Target: protein N-terminal glutamine amidohydrolase

Target sequence: MNEESASSEYKVITPSGNQCVYTSCYCEENVWKLCEYIKNQRHCPLEEVYAVFISNERKKIPIWKQKSSRGDEPVIWDYHVILLHASKQGPSFIYDLDTILPFPCSLDVYSMEAFQSDKHLKPAYWRKLRVIPGDTYLKEFASDRSHMKDSDGNWRMPPPAYPCLETPESKMNLDDFICMDPRVGYGEVYSLSDFVKHFGVK

Starting binder sequence: DEEEEEAREDIRELERLLDEIARELRRGRRRRASYLLSFAFQIFRRLFRPGYENNPEVRKLWQRFEELQKEAKQ

Folding the sequences together gives this model.
């Protein structure tokens, strides 16, 4: 294996981070738009691309190295969504639009720096990851953004400029992606350690 | 109980965070304040549930959040 050429051979599959479609606090839609871009540009087989929902039963998941972090402290998300490029030929890469780490970042570096280990966390903070194929995410995900409105119908955070994402079967199924019960929703649910083991370098 | 203690910790963290946001805005650091507003919103989402969404302290913090968010847009 040629170690010297590994990073120079990887081809980024998205626009640069500051050129991606991005709406603060709408990470599930930001990643949906990344999947859409990749499908339309055909930079890689969409079968190598996954939307990854990160959450747990308590909806308290720490992630370090985030743009909104205070110093070296993690941001405690209720859920977060990132994109995984699981290349068959080499290391996997993470595309996280809210990280201060590189965009993309190798999975090994992202795991060490952003996830760190569950072993040092109370069980209530252990991360679960739902990994959904990119084509499945594009076909099935829908949100009417009702979770971002207050009881008077006012936006809690400004919405994306584009129309709500819907499918023939649903206008809102976000909770099925956030839920970490493997019997519900799409894709496969992993513990953090299993996720890193499955997609990481052997 | 444990759920009530977690909500109180979230409220304390929001107080500290909103203070920091106000300081960053006074320093003209609007981009940094916007990132911190996003973080504060994540904490608020844990409190937007039955039992806490109408809590007077949470409502007061949310009102302050809205004012800071408006200021950050200017």
């Amino acid at each position: 294996m040629n170690e010297e050429s590994a990073s120079s051979e990887y081809k980024v599959i998205t626009p640069s981070g500051n050129q991606c479609v991005y709406t603060s606090c709408y990470c599930e839609e930001n990643v949906w738009k990344l999947c859409e871009y990749i499908k339309n540009q055909r930079h890689c087989p969409l079968e190598e691309v996954y939307a990854v929902f990160i959450s747990n039963e308590r909806k308290k998941i720490p992630i370090w190295k985030q743009k909104s972090s205070r110093g070296d402290e993690p941001v405690i998300w209720d859920y977060h969504v990132i994109l995984l490029h699981a290349s068959k030929q080499g290391p996997s890469f993470i595309y996280d639009l809210d990280t201060i780490l590189p965009f993309p970042c190798s999975l090994d570096v992202y795991s060490m720096e952003a996830f760190q280990s569950d072993k040092h966390l109370k069980p209530a903070y252990w991360r679960k990851l739902r990994v959904i194929p990119g084509d499945t995410y594009l076909k099935e995900f829908a949100s009417d953004r009702s979770h971002m409105k207050d009881s008077d119908g006012n936006w809690r955070m400004p919405p994306p400029a584009y129309p709500c994402l819907e499918t023939p079967e649903s206008k809102m199924n976000l909770d099925d992606f956030i839920c970490m019960d493997p019997r519900v929703g799409y894709g496969e649910v992993y513990s953090l350690s299993d996720f890193v083991k499955h997609f990481g370098v052997k | 109980d444990e759920e009530e203690e977690e909500a109180r910790e979230d409220i304390r963290e929001l107080e500290r965070l909103l203070d920091e946001i106000a300081r960053e805005l006074r320093r003209g650091r609007r981009r940094r304040a916007s990132y911190l507003l996003s973080f504060a919103f994540q904490i608020f989402r844990r409190l937007f549930r039955p039992g806490y969404e109408n809590n007077p302290e949470v409502r007061k913090l949310w009102q302050r959040f809205e004012e800071l968010q408006k200021e950050a847009k200017q």

All structures and binding outcomes here came from computational prediction, and none was measured.

## Candidate 1: F41L

Binder F41, in helix 2, lay against target C25, M148, R156 and M157. When F41L was applied, predicted binding weakened sharply. The complex could no longer be modelled reliably, leaving no contacts to inspect. Leucine is hydrophobic too, but it probably could not cover this sulfur-rich patch as the flat aromatic ring had.

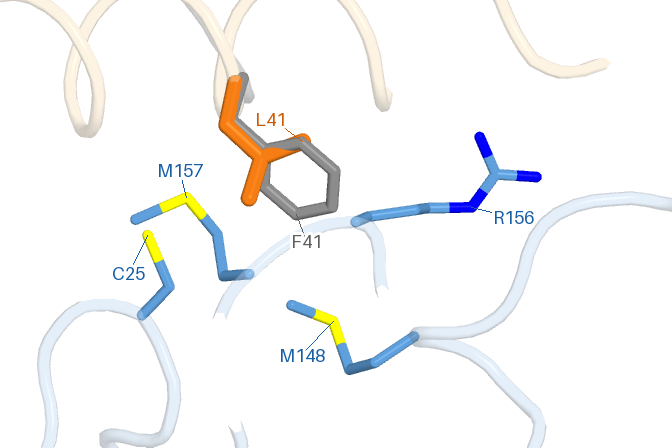
F41L with target C25, M148, R156 and M157, showing the old side chain in gray, the new one in orange and target residues in blue. In every panel, a dashed line is a polar contact in that particular model; some don't hold up in repeat predictions, and the text doesn't count them.

## Candidate 2: E2Q

Binder E2, at the start of helix 1, only grazed target R58. The computed effect of E2Q on binding was about neutral, and the parent sequence stayed. Q2 made no lasting contact with the target, suggesting that this peripheral charge had contributed little.

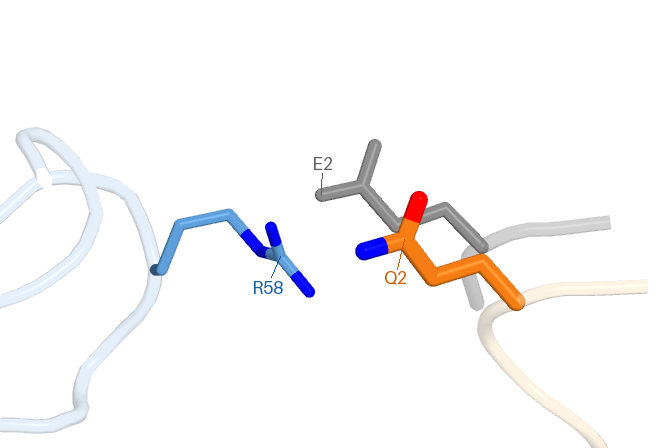
E2Q with target R58.

## Candidate 3: Y35E

Binder Y35, in helix 2, rested on the target loop at K67 and S68. The predicted binding outlook for Y35E was negative. E35 only brushed those residues and formed no salt bridge with K67, while binder R46 lost its packing against target K60. The glutamate apparently gave up surface contact without gaining a charge pair in return.

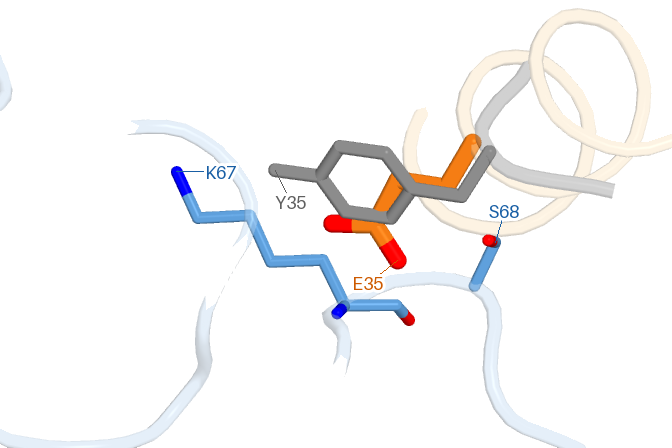
Y35E with target K67 and S68.

## Candidate 4: E6K

Binder E6, in helix 1, formed a salt bridge with target R58. Grafting E6K onto the parent sequence greatly loosened its modelled grip. K6 placed a positive charge beside R58, so the likely cause was attraction turning into repulsion.

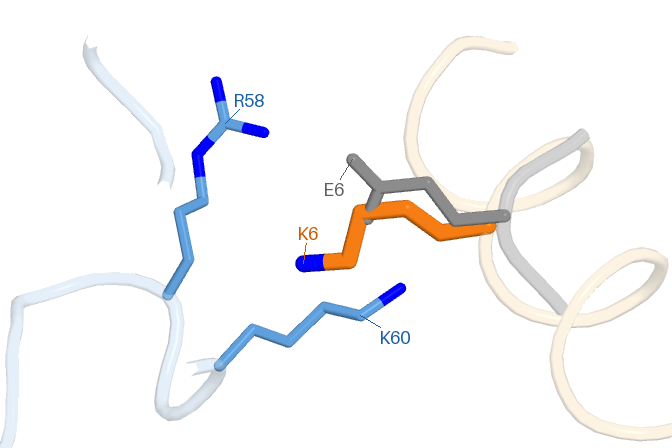
E6K with target R58 and K60.

## Candidate 5: L36F

Binder L36, in helix 2, leaned on target R70. According to the prediction, the L36F variant bound worse than the parent sequence. F36 touched S68 as well as R70, but binder R32 lost its hydrogen bond to the backbone of target K67. The larger ring may have disturbed the fit along this loop.

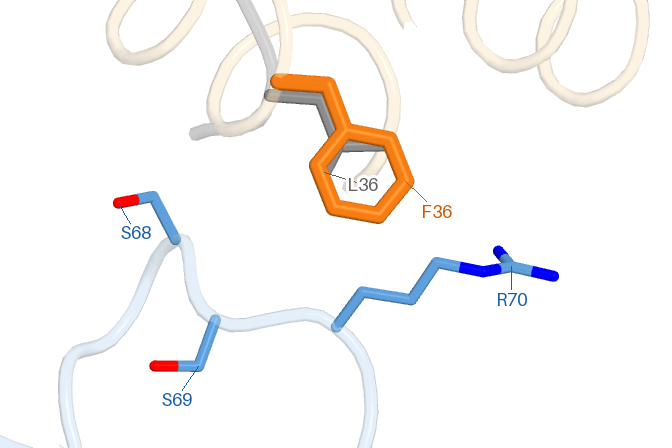
L36F with target S68, S69 and R70.

## Candidate 6: R45N

Binder R45, in helix 2, lay against target D78 and Y79, forming a salt bridge with the former and a hydrogen bond with the latter. With R45N applied, predicted binding fell steeply. N45 still touched and hydrogen-bonded to D78, and binder R46 gained packing against target I76, but the salt bridge and the Y79 contacts were gone. A short, neutral amide seemed a poor substitute for a long, positive side chain.

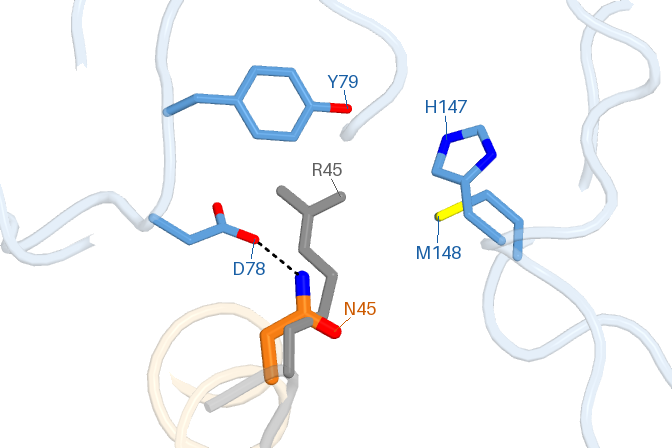
R45N with target D78, Y79, H147 and M148.

## Candidate 7: R45Y

R45Y put an aromatic ring in place of the same arginine, the partner of target D78 and Y79. Its computed effect on binding was strongly unfavorable. No trustworthy binding arrangement emerged, so contacts could not explain the result. Tyrosine and asparagine both lack a positive charge, however, which pointed to the D78 salt bridge as important.

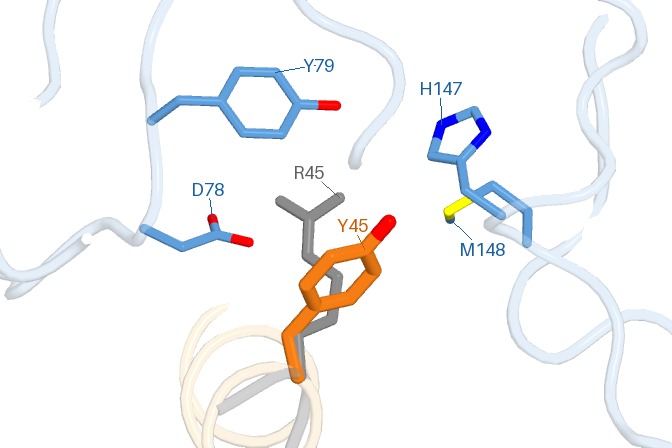
R45Y laid onto the parent sequence's pose, with target D78, Y79, H147 and M148.

## Candidate 8: S38Q

Binder S38, in helix 2, only just reached target S24 and C25. The predicted outlook for S38Q was positive, and this candidate became the parent sequence.

Q38 settled against target S68. Binder Y35 lost its own contact with S68, and R32 lost its hydrogen bond to the target K67 backbone, while binder R16 no longer sat near the like-charged target R70. The longer polar side chain probably spanned a gap that serine had left open, though reduced repulsion may also have helped.

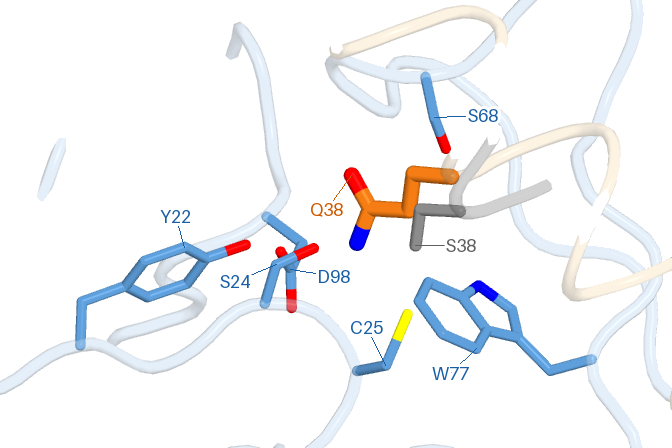
S38Q with target Y22, S24, C25, S68, W77 and D98.

## Candidate 9: Q38Y

Q38Y replaced the new glutamine that rested on target S68. Grafted onto the parent sequence, it loosened the predicted grip, so Q38 was kept.

Y38 lay against target C25, W77 and D98 instead. Binder Y35 gained a backbone hydrogen bond with target S68, and binder Q69 reached target M157, but R16 again approached target R70. These contacts did not clearly explain the decline. A flexible amide may suit this partly polar site better than a rigid ring.

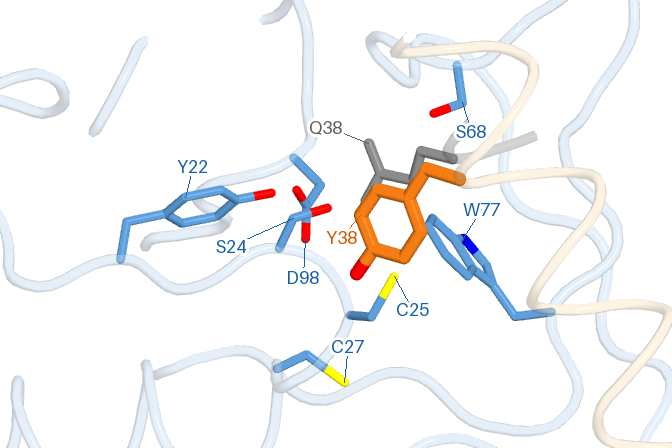
Q38Y with target Y22, S24, C25, C27, S68, W77 and D98.

## Candidate 10: F41L

F41L was tried again, now alongside Q38, with binder F41 still covering target C25, M148, R156 and M157. The variant was predicted to bind worse than the parent sequence.

This time the complex could be modelled: L41 kept C25 and M157 but lost M148 and R156. Binder Q38 shifted from target S68 to C25, and binder R45 let go of target Y79, although R32 regained its K67 backbone bond. The pattern supported the idea that leucine was too small for the patch.

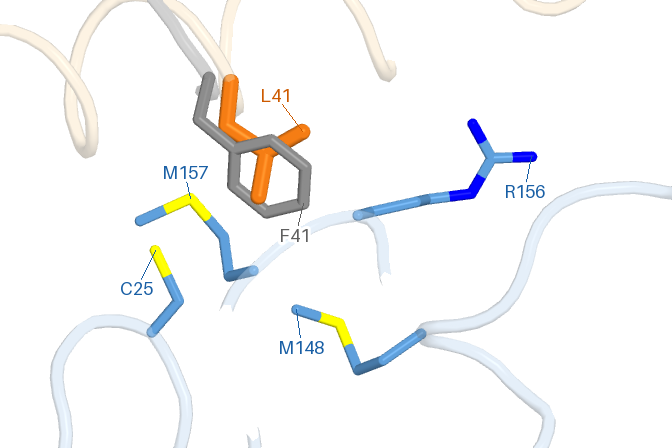
F41L in the Q38 background, with target C25, M148, R156 and M157.

## Candidate 11: Y35Q and R45K

This candidate combined Y35Q and R45K in helix 2. Binder Y35 had rested on target K67, while R45 had paired with target D78 and contacted Y79. When both mutations were applied, predicted binding strengthened, and both passed into the parent sequence.

Q35 lay against K67 and S68, contact that glutamate had largely lost. K45 kept the D78 salt bridge without touching Y79, suggesting that the charge mattered more than the Y79 contact. Binder R32 recovered its K67 backbone bond and Q38 added contact with target C25, though R16 was again near target R70. Neither mutation was tried alone, so neither could be given the credit.

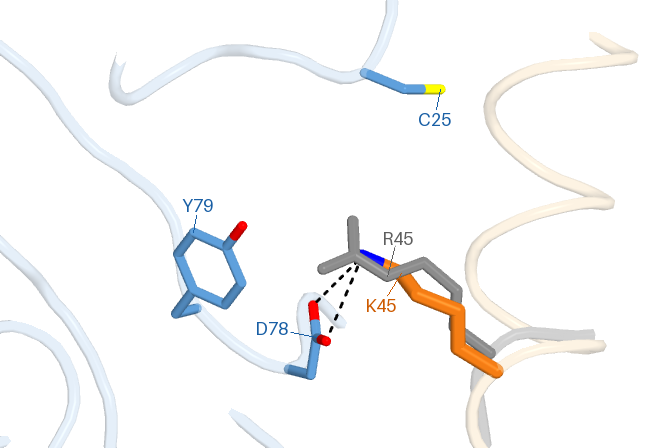
R45K with target C25, D78 and Y79.

## Candidate 12: R49Q

Binder R49, in the loop after helix 2, had no consistent contact with the target. The computed effect of R49Q was roughly neutral, and it was not carried forward. Q49 also stayed clear of the target, which probably explained the tolerance. Binder E53 gained a salt bridge with target R156 and binder F39 lost contact with target S69, with no evident net effect.

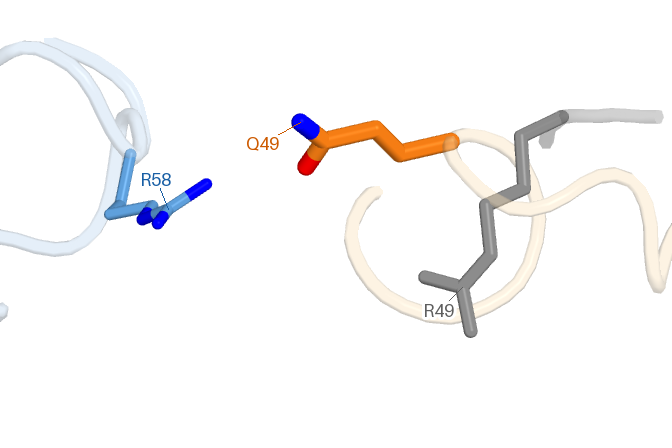
R49Q with target R58.

## Candidate 13: E20D

Binder E20, in helix 1, formed a salt bridge with target R70. The predicted outlook for E20D was neutral, so the parent sequence kept E20. D20 preserved the bridge, although binder Q38 lost a hydrogen bond to target Y22 and F39 lost contact with target S69. The flexible arginine could apparently accommodate either acid.

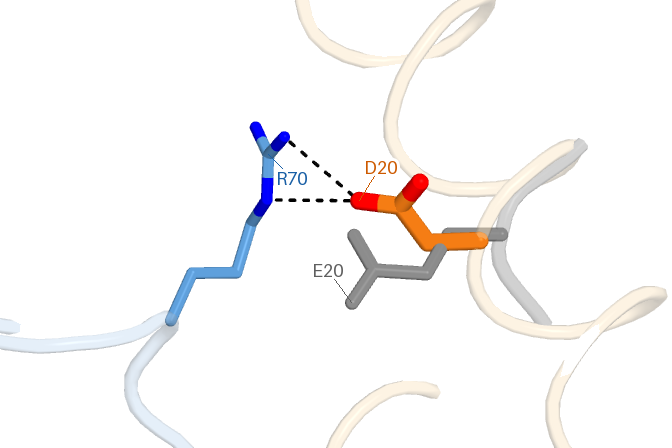
E20D with target R70.

## Candidate 14: E6Y and L17H

E6Y and L17H both fell in helix 1. In this parent sequence, binder E6 formed its salt bridge with target K60, and L17 lay against target R70. Grafting in the pair severely loosened the modelled grip.

Y6 only skimmed target R58, K60, K122, A124 and Y125. H17 stayed against R70, and binder E20 gained packing there. Binder Q35 lost target K67, and Q38 lost hydrogen bonds to target Y22 and S68. Removing the acid at position 6 was a plausible cause, given E6K, but the share due to L17H could not be separated.

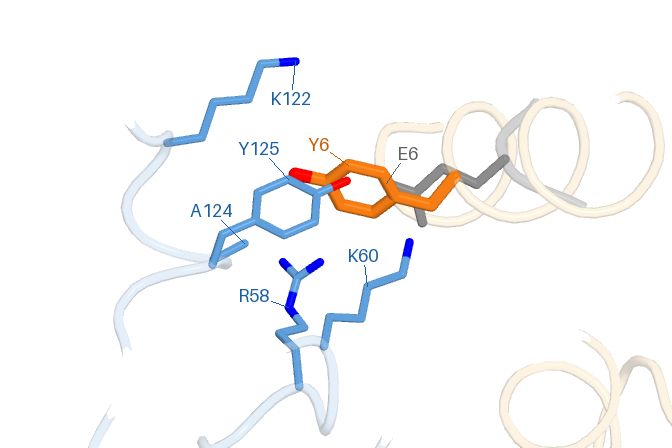
E6Y with target R58, K60, K122, A124 and Y125.

## Candidate 15: F39N

Binder F39, in helix 2, spread across target S68, S69, R70 and V75. According to the prediction, the F39N variant bound better than the parent sequence, and the mutation was kept.

N39 touched only S68 but hydrogen-bonded to its backbone, while binder Q35 lost contact with that residue. On this polar loop, a well-placed hydrogen bond was probably worth more than broad contact from a hydrophobic ring.

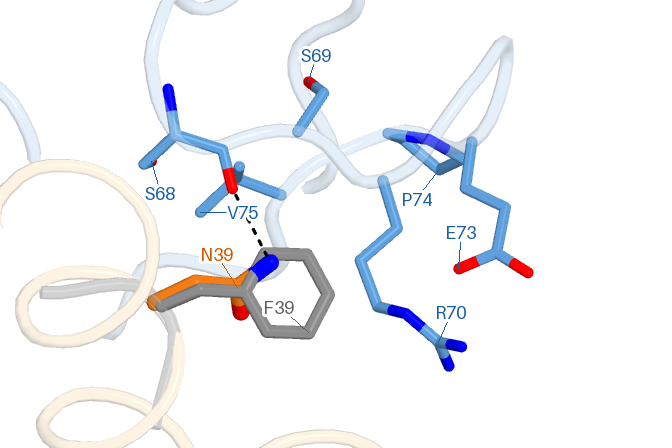
F39N with target S68, S69, R70, E73, P74 and V75.

## Final design

Candidate 15 was the best overall, carrying Y35Q, S38Q, F39N and R45K. Its interface was modelled with confidence, and it was predicted to bind far better than the starting binder.

Final sequence: DEEEEEAREDIRELERLLDEIARELRRGRRRRASQLLQNAFQIFKRLFRPGYENNPEVRKLWQRFEELQKEAKQ

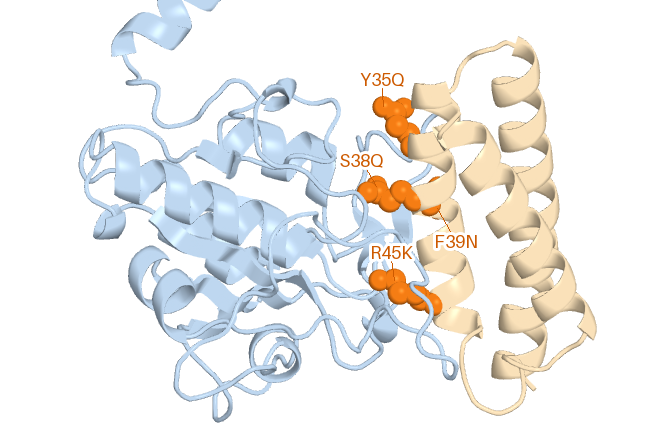
The final complex, with the target in pale blue, the binder in pale orange and side chains that differ from the start as orange spheres.

## What the predictions favored

Helix 2 carried most of the interface. The predictions favored phenylalanine at binder position 41, covering target C25, M148, R156 and M157, and a long, positive side chain at 45, paired with target D78. Binder F48, W62 and F65 added aromatic contact at target R156 and M157, though they were never varied.

Along the target's K67 to R70 loop, the predictions favored neutral amides. Binder Q38 ended up hydrogen-bonded to target Y22, S24, S68 and D98, and N39 to the S68 backbone. Q35 rested on K67, though its support came only from a paired mutation.

Helix 1 offered acids to basic target residues: position 6 to R58 or K60, and positions 13 and 20 to R70, with either glutamate or aspartate serving at 20. Binder positions 2 and 49 tolerated glutamine.

The predictions argued against leucine at 41, uncharged residues at 45, a positive charge at 6, glutamate at 35, and aromatic rings at 36, 38 and 39.